# Nanobody variants against human carboxypeptidase Z

Our target is human carboxypeptidase Z (CPZ), represented by this sequence: NPAGECHRPPAADSATCVDLQLRTCSDAAYNHTTFPNLLQHRSWEVVEASSEYILLSVLHQLLEGQCNPDLRLLGCAVLAPRCEGGWVRRPCRHICEGLREVCQPAFDAIDMAWPYFLDCHRYFTREDEGCYDP

Our starting nanobody, numbered sequentially rather than by an antibody scheme, is: QVQLQESGGGLVQPGGSLRLSCAASGFTFDSYGMSWVRQAPGEGREWVSSISPSGGQTMYADSVKGRFTIARDNVKNTLYLLMDSLKSDDTAVYYCAKPYSGYFFMPIDYWGQGTQVTVSS

The two are predicted to dock like this:
């Protein structure tokens, strides 16, 4: 942001940051997140019972060594988005798109579509909009 | 209406075995993959195993490979989990789960009520 002004979308960026408490995301590069998350979950109890959280467990187990941990950490960026200094940071779209391209053959081999909650255009932002590399 | 009813849980000593069942009704059972998911006290839900609609393809979490066997009976509309060599870490409520579509990795839309498995010395 060359003019010193953040060009990110405004209202979602102003948030109360809370401790990241998902054990499957303990190796994320950040320690704080916010609610609601990018899927509109409002508590850890909701996240930990969700299909999305369970699917991360599936992906971790089935695709280890091929796409993980990068795929798991991408999912963490959706379920527990980075919150820093009262600001929510969205993960970068190009990271999602690149990983999808690399991993699609592995998904095809197990007859699984790319996860619906990792839609690169819906939950991930462009690099010139201040995203971070999960 | 879709109904999933788990049974077969109980108290067992380490090294023991249990066979869980899930009676399914209200949908075309043999058109859907099915999964077992468990939840230990204080933890989120953890995927355990999945099976394809025909039963020809099975998948297991690393923590249970070699000890658990998933199976299905498409005539009786019943999903099974045979658990051998049980450990204290296997203590959890076990849920039968049906995906939204025919593949076992789509969003889960129906759950059973769960059956408690307790492994204690």
């Amino acid at each position: 942001n060359p003019a010193g002004e953040c060009h990110r979308p405004p209202a979602a960026d102003s948030a109360t940051c809370v401790d990241l408490q998902l054990r499957t995301c303990s190796d994320a590069a950040y320690n704080h997140t916010t609610f609601p998350n990018l899927l509109q979950h409002r508590s850890w109890e909701v996240v930990e019972a969700s299909s999305e959280y369970i699917l991360l467990s599936v992906l971790h187990q089935l695709l280890e060594g091929q796409c993980n941990p990068d795929l798991r950490l991408l999912g963490c960026a959706v379920l527990a988005p980075r919150c820093e200094g009262g600001w929510v940071r969205r993960p970068c779209r190009h990271i999602c798109e690149g990983l999808r391209e690399v991993c699609q053959p592995a998904f095809d081999a197990i007859d699984m579509a790319w996860p619906y909650f990792l839609d690169c255009h819906r939950y991930f932002t462009r690099e010139d909009e201040g995203c971070y590399d999960p | 209406q879709v109904q999933l009813q788990e049974s077969g849980g109980g108290l067992v000593q380490p090294g023991g075995s249990l066979r869980l069942s899930c009676a399914a009704s209200g949908f075309t059972f043999d058109s859907y993959g099915m999964s077992w998911v468990r939840q230990a006290p204080g933890e989120g839900r953890e995927w355990v195993s999945s099976i394809s609609p025909s039963g020809g393809q099975t998948m297991y979490a690393d923590s249970v490979k070699g000890r658990f066997t998933i199976a299905r009976d498409n005539v009786k509309n019943t999903l099974y989990l045979l658990m051998d060599s049980l450990k204290s870490d296997d203590t959890a409520v076990y849920y039968c789960a049906k995906p939204y579509s025919g593949y076992f990795f789509m969003p889960i839309d129906y759950w059973g009520q769960g059956t408690q498995v307790t492994v204690s010395s």

Every structure and binding outcome here is a prediction, with no measurement behind it.

## Y103R and F105L

We begin with Y103R and F105L in the nanobody's CDR3, and predicted binding is weaker. Two aromatic rings give way to a positive charge and a smaller aliphatic side chain. Neither design has a reliable pose, so contacts cannot tell us why. The starting design remains our template, the best so far, on which the next variant is built.

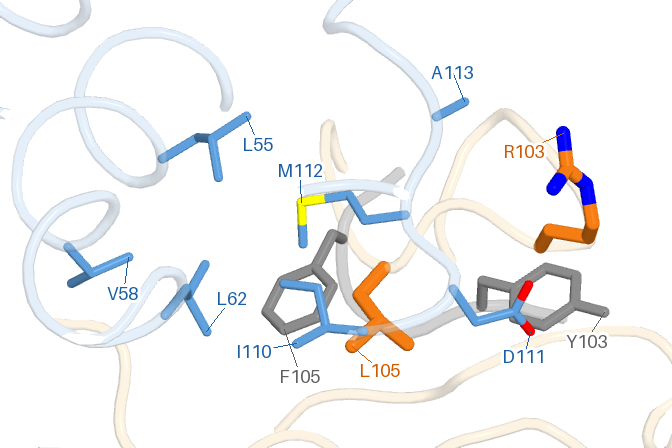
Y103R and F105L are shown with old side chains in gray, new ones in orange and target residues, including Leu62, Asp111 and Met112, in blue. Here and below, any dashes link polar atoms that lie close in one sampled model; the text goes by what most predictions agree on, which may be fewer bonds.

## Y103R, F105W and P107W

Combining Y103R, F105W and P107W gives a variant that underperforms the template in silico. CDR3 acquires two bulky rings and a charge while losing a backbone-constraining proline. Its placement is again uncertain, and we cannot blame any one replacement. We keep the template.

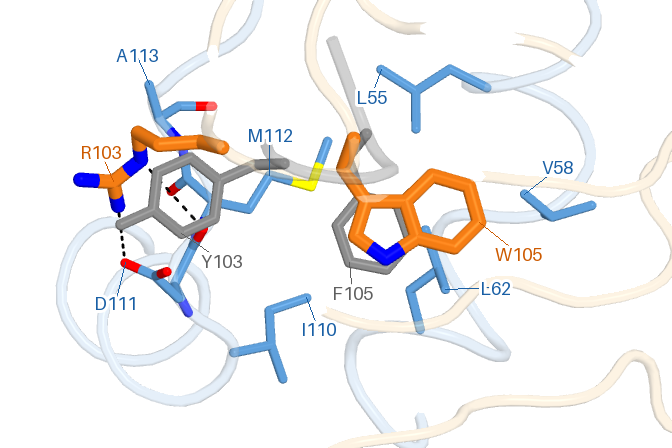
Y103R and F105W appear with target Leu62, Ile110, Asp111 and Met112.

## S52N, Q57R and F105W

With S52N and Q57R in CDR2 and F105W in CDR3, predicted binding is stronger. We now have a pose clear enough to read. The nanobody's Trp105 rests against Met112 and Ala113 in a target loop, Arg57 grazes target Ile110, and Asn52 makes no lasting contact.

A broad indole ring plausibly suits that nonpolar patch. But the previous variant also carries Trp105, and it is never tested alone, so the credit belongs to the combination. All three replacements enter the template.

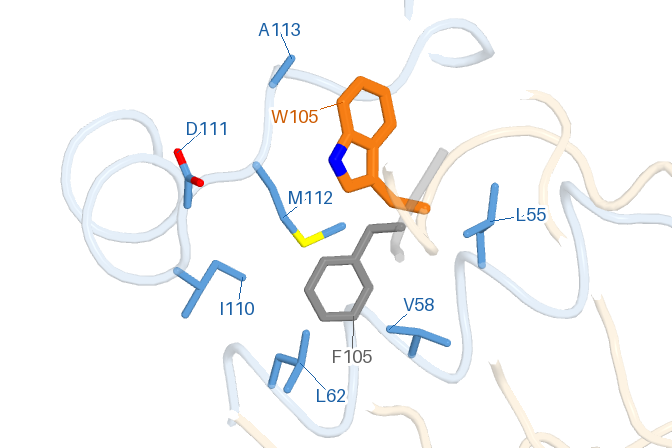
F105W is shown with target residues including Met112 and Ala113.

## F104Y

The single CDR3 replacement F104Y weakens predicted binding. In the template, Phe104 lies against target Leu62 and Met112; with tyrosine, the nanobody has no dependable pose. The only addition is a hydroxyl, so we might infer that this site has little room for it, or no partner to offset its burial. Phe104 stays.

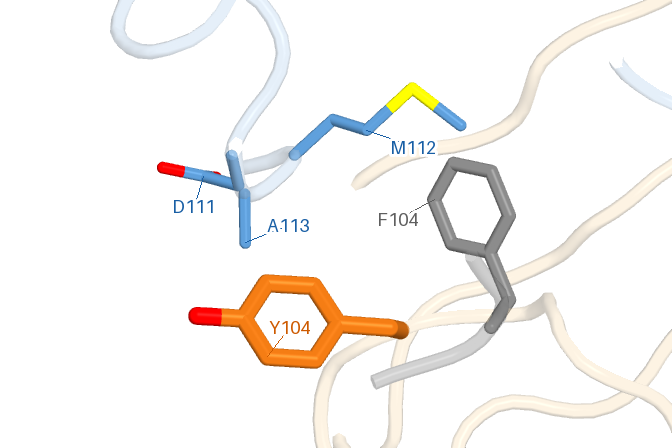
F104Y appears with target Asp111, Met112 and Ala113, with the old binder overlaid on the new pose.

## R57W, M59V and M106V

Next come R57W and M59V in CDR2 with M106V in CDR3, and predicted binding is essentially unchanged. Where Arg57 grazes target Ile110, Trp57 meets Leu62 and Met112. Val59 keeps methionine's contact with target Leu62 and adds Gln61, while Val106, like Met106, only skims the surface.

The framework shifts too. Its Trp47 reaches target Ile54, and its Asp62 and Lys65 hydrogen-bond to target Gln61. Meanwhile, its Val37 and Arg45 leave Ile54, and Arg45 loses a backbone hydrogen bond with target Glu48. Gains and losses seem to cancel, and the template stands.

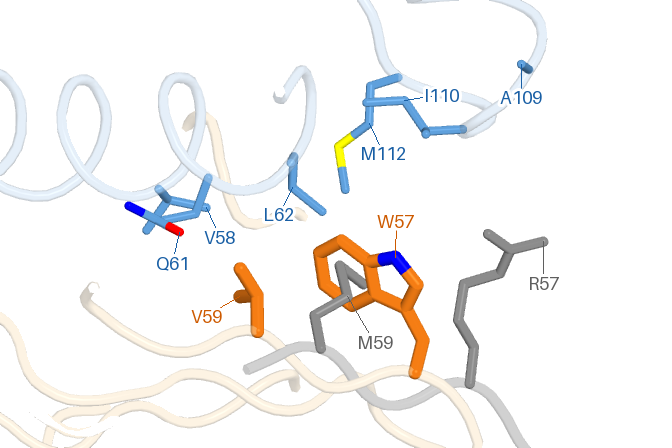
R57W and M59V are drawn with target Gln61, Leu62, Ile110 and Met112.

## R57Q and F104L

The variant carrying R57Q and F104L underperforms in silico. It gives up the arginine near target Ile110 and the ring against target Leu62 and Met112, and its pose becomes uncertain. Leucine is hydrophobic but may be a poor substitute for a flat aromatic face, although the change at 57 could also be responsible. We keep neither.

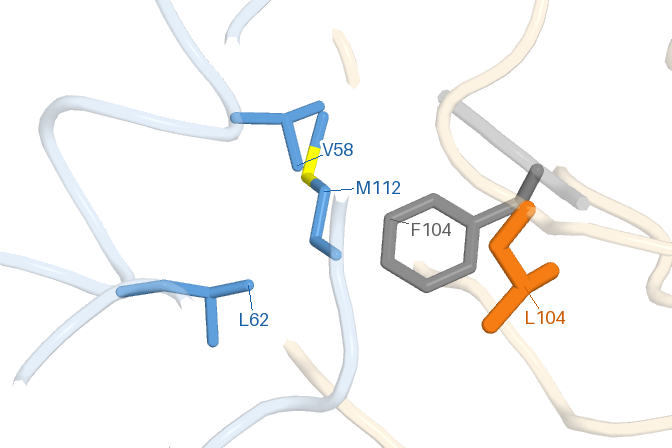
F104L is shown with target Val58, Leu62 and Met112.

## M106L and P107A

Predicted binding is weaker with M106L and P107A in CDR3. The template's Met106 only brushes target Leu55, while its Pro107 sits against target Tyr116. The variant cannot be placed reliably. Proline can both stack on an aromatic ring and stiffen a loop, so its loss is a plausible cause, though we cannot separate it from M106L. The template is unchanged.

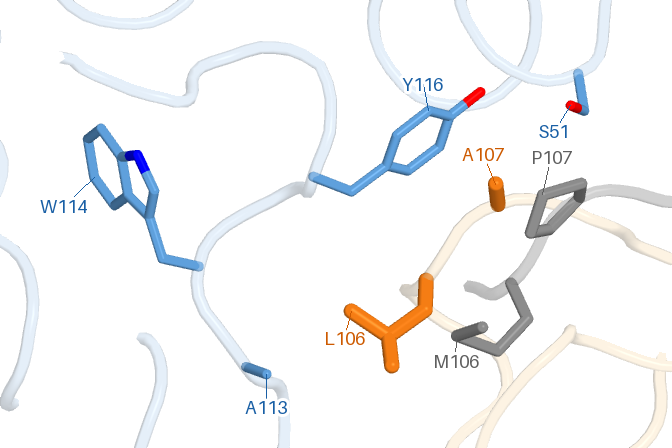
M106L and P107A appear with target Ser51, Ala113, Trp114 and Tyr116.

## R57Q and F104W

Pair R57Q with F104W, and predicted binding is much weaker. No trustworthy pose remains to show what becomes of the contacts with target Leu62, Ile110 and Met112. Notice that this variant differs from the R57Q and F104L variant only at 104, yet falls further. Tryptophan may simply be too large here. Again the template stays.

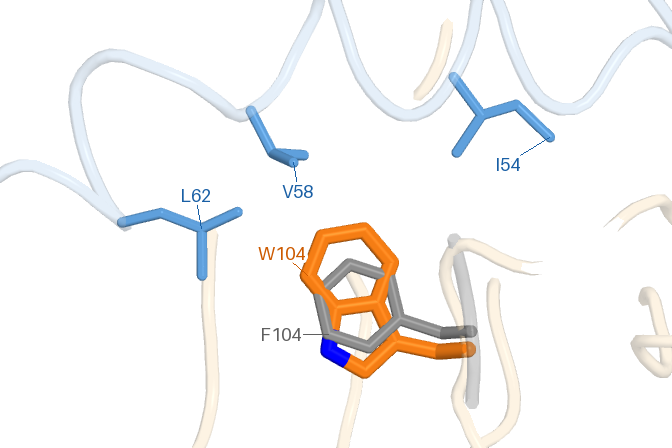
F104W is drawn with target Ile54, Val58 and Leu62, with the old binder overlaid on the new pose.

## Y103K, M106F and I108W

Three CDR3 replacements, Y103K, M106F and I108W, together outperform the template in silico. Where Met106 only brushes Leu55, Phe106 nestles among target Leu55, Met112, Tyr116 and Phe117. Trp108 retains isoleucine's backbone hydrogen bond to target Ser51 and adds packing against Ser51 and Ile54. Lys103 just reaches target Asp111, whereas Tyr103 has no steady partner.

Elsewhere, nanobody Trp47, Arg57 and Phe104 gain packing against target Leu62, Ile110 and Ala113, respectively, while nanobody Val37 and Trp111 leave Ile54. The new rings probably fill the nonpolar surface spanning helix and loop more completely, though no replacement is isolated. This variant becomes the template.

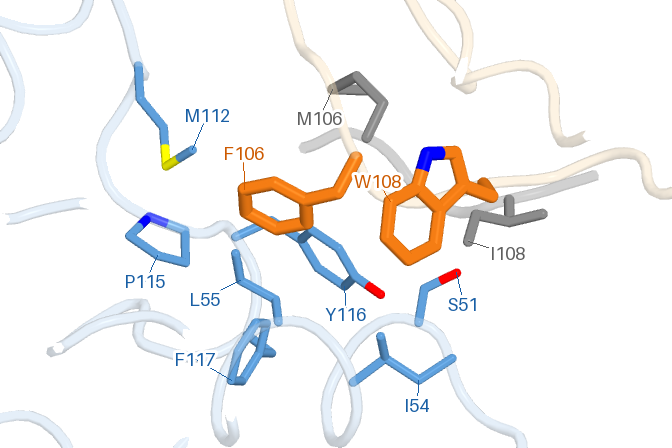
M106F and I108W are shown with target Ser51, Ile54, Leu55, Met112, Tyr116 and Phe117.

## K103Y, F106W and W108I

With K103Y, F106W and W108I, predicted binding is weaker. Tyr103 grazes target Asp111 just as lysine does. Trp106 keeps phenylalanine's partners, adds target Ser51, Glu52 and Pro115, and hydrogen-bonds to the Ser51 backbone. Ile108 holds its backbone hydrogen bond but loses the packing against Ser51 and Ile54.

Nanobody Trp111 regains target Ile54, but Arg45 loses its bond with target Glu48, and Phe104 leaves target Ala113. Richer contacts at one position evidently need not offset losses elsewhere. We retain the template.

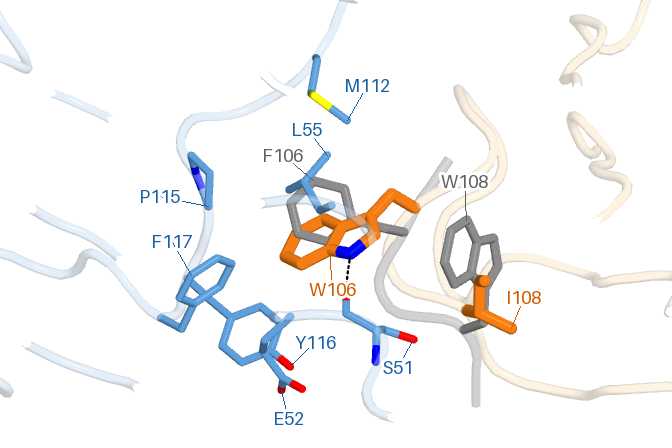
F106W and W108I appear with target Ser51, Glu52, Leu55 and Tyr116.

## K103Y, F104W and W108I

The combination of K103Y, F104W and W108I underperforms by a wide margin in silico. In the template, these positions meet target Asp111, Ala113, and Ser51 with Ile54, respectively; the variant has no well-defined pose. Tryptophan at 104 again accompanies a large drop, consistent with crowding, though the other replacements may contribute. None is carried forward.

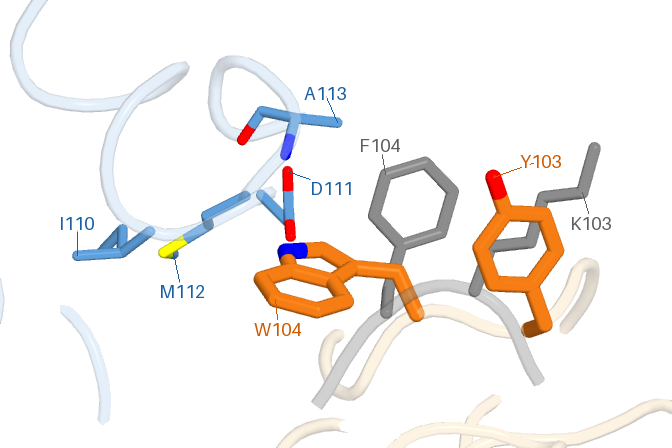
K103Y and F104W are drawn with target Ile110, Asp111, Met112 and Ala113.

## R57V, K103Y and W108I

For R57V, K103Y and W108I, predicted binding is much weaker. We remove the arginine lying against target Ile110, the lysine near target Asp111 and the ring covering target Ser51 and Ile54. Losing positive charge near an aspartate may compound the lost packing, but the new pose is too uncertain to confirm this. The template holds.

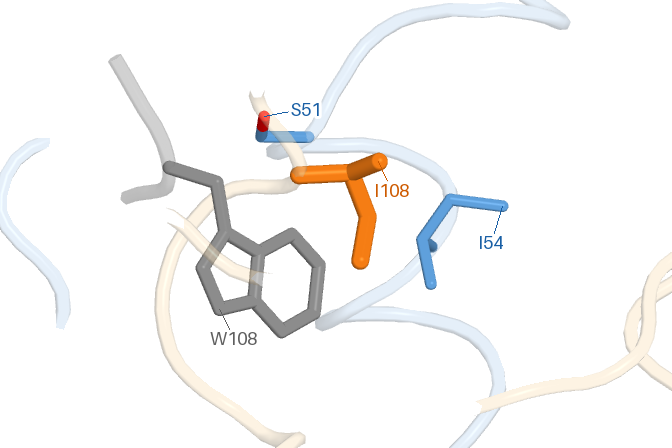
W108I is shown with target Ser51 and Ile54.

## M59W

On its own, M59W in CDR2 makes predicted binding much stronger. Met59 leans on target Leu62, whereas Trp59 lies against target Ile110 and Asp111. Nanobody Arg57 gives up its packing against Ile110, and Trp105 gains a hydrogen bond to that residue's backbone.

Here we can credit one replacement. The larger ring seems to fit where the target's helix runs into a loop, and may help position Trp105. Trp59 joins the template.

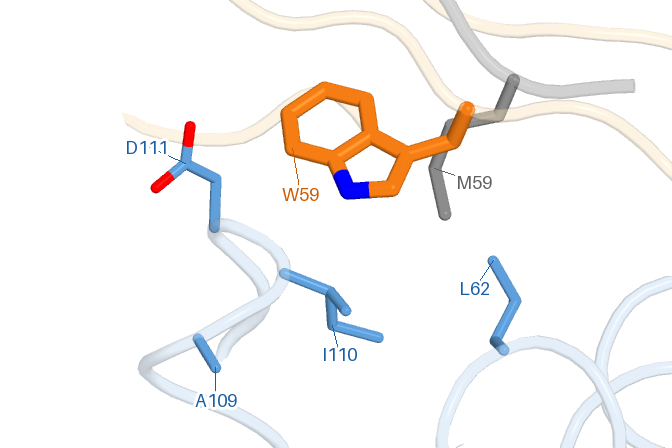
M59W appears with target Leu62, Ala109, Ile110 and Asp111.

## F104M

The F104M variant greatly underperforms the template in silico. Met104 touches the same target residues as Phe104, namely Asp111, Met112 and Ala113, so its partners alone do not explain the drop.

Elsewhere, nanobody Trp59 and Trp105 gain target Leu62 and Val58, respectively, but Phe106 loses target Met112 and Phe117. Framework Asp62 stops packing against target Gln61 and approaches the target's similarly charged Glu64. Perhaps the rigid ring holds the surrounding interface in a way that flexible methionine cannot. We keep Phe104.

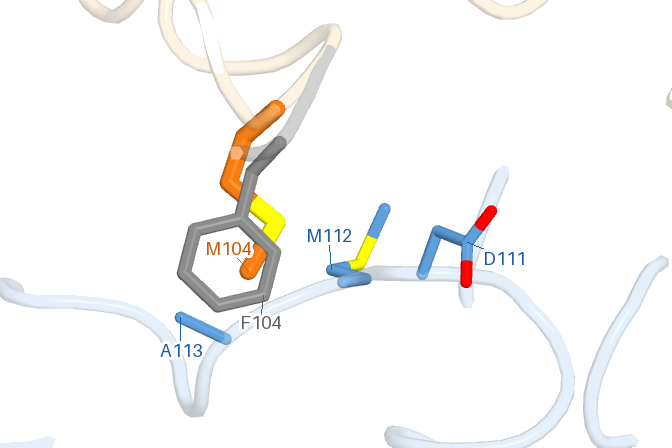
F104M is drawn with target Asp111, Met112 and Ala113.

## S52N, Q57R, M59W, Y103K, F105W, M106F and I108W together

The best design in the series carries these seven replacements. Its modelled interface is well defined, and its predicted binding is much stronger than the starting nanobody's.

Its sequence is: QVQLQESGGGLVQPGGSLRLSCAASGFTFDSYGMSWVRQAPGEGREWVSSINPSGGRTWYADSVKGRFTIARDNVKNTLYLLMDSLKSDDTAVYYCAKPYSGKFWFPWDYWGQGTQVTVSS

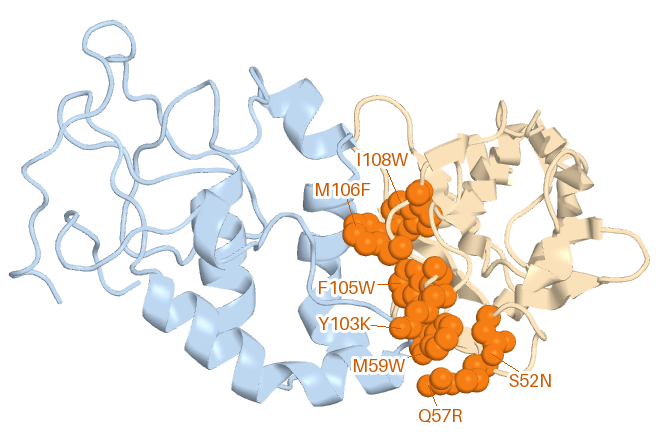
The whole complex shows the target in pale blue and the nanobody in pale orange, with side chains that differ from the start as orange spheres.

So what does CPZ want from a binder? The predictions favor aromatic side chains spread over its largely nonpolar helices and loops. Single replacements give the clearest support to tryptophan at nanobody position 59, against target Ile110 and Asp111, and phenylalanine at 104, against target Asp111 through Ala113.

Combined replacements support nanobody Trp105 on target Leu62 and Met112, Phe106 among Leu55, Met112, Tyr116 and Phe117, Pro107 on Tyr116, and Trp108 on Ser51 and Ile54.

Polar contacts border this core. In the best design, nanobody Arg57 forms a salt bridge with target Asp111 and a hydrogen bond to the Ala109 backbone, although an earlier combination tolerates tryptophan there. Framework Arg45 and Asp62 make backbone hydrogen bonds to target Glu48 and Gln61, while framework Trp47 covers target Val58 and Leu62.

The predictions argue against replacing Phe104, since every variant with tyrosine, leucine, tryptophan or methionine there fares worse. More tentatively, they disfavor giving up Pro107 or Trp108, or bringing acidic groups together. They favor matching each ring to its site over simply adding bulk.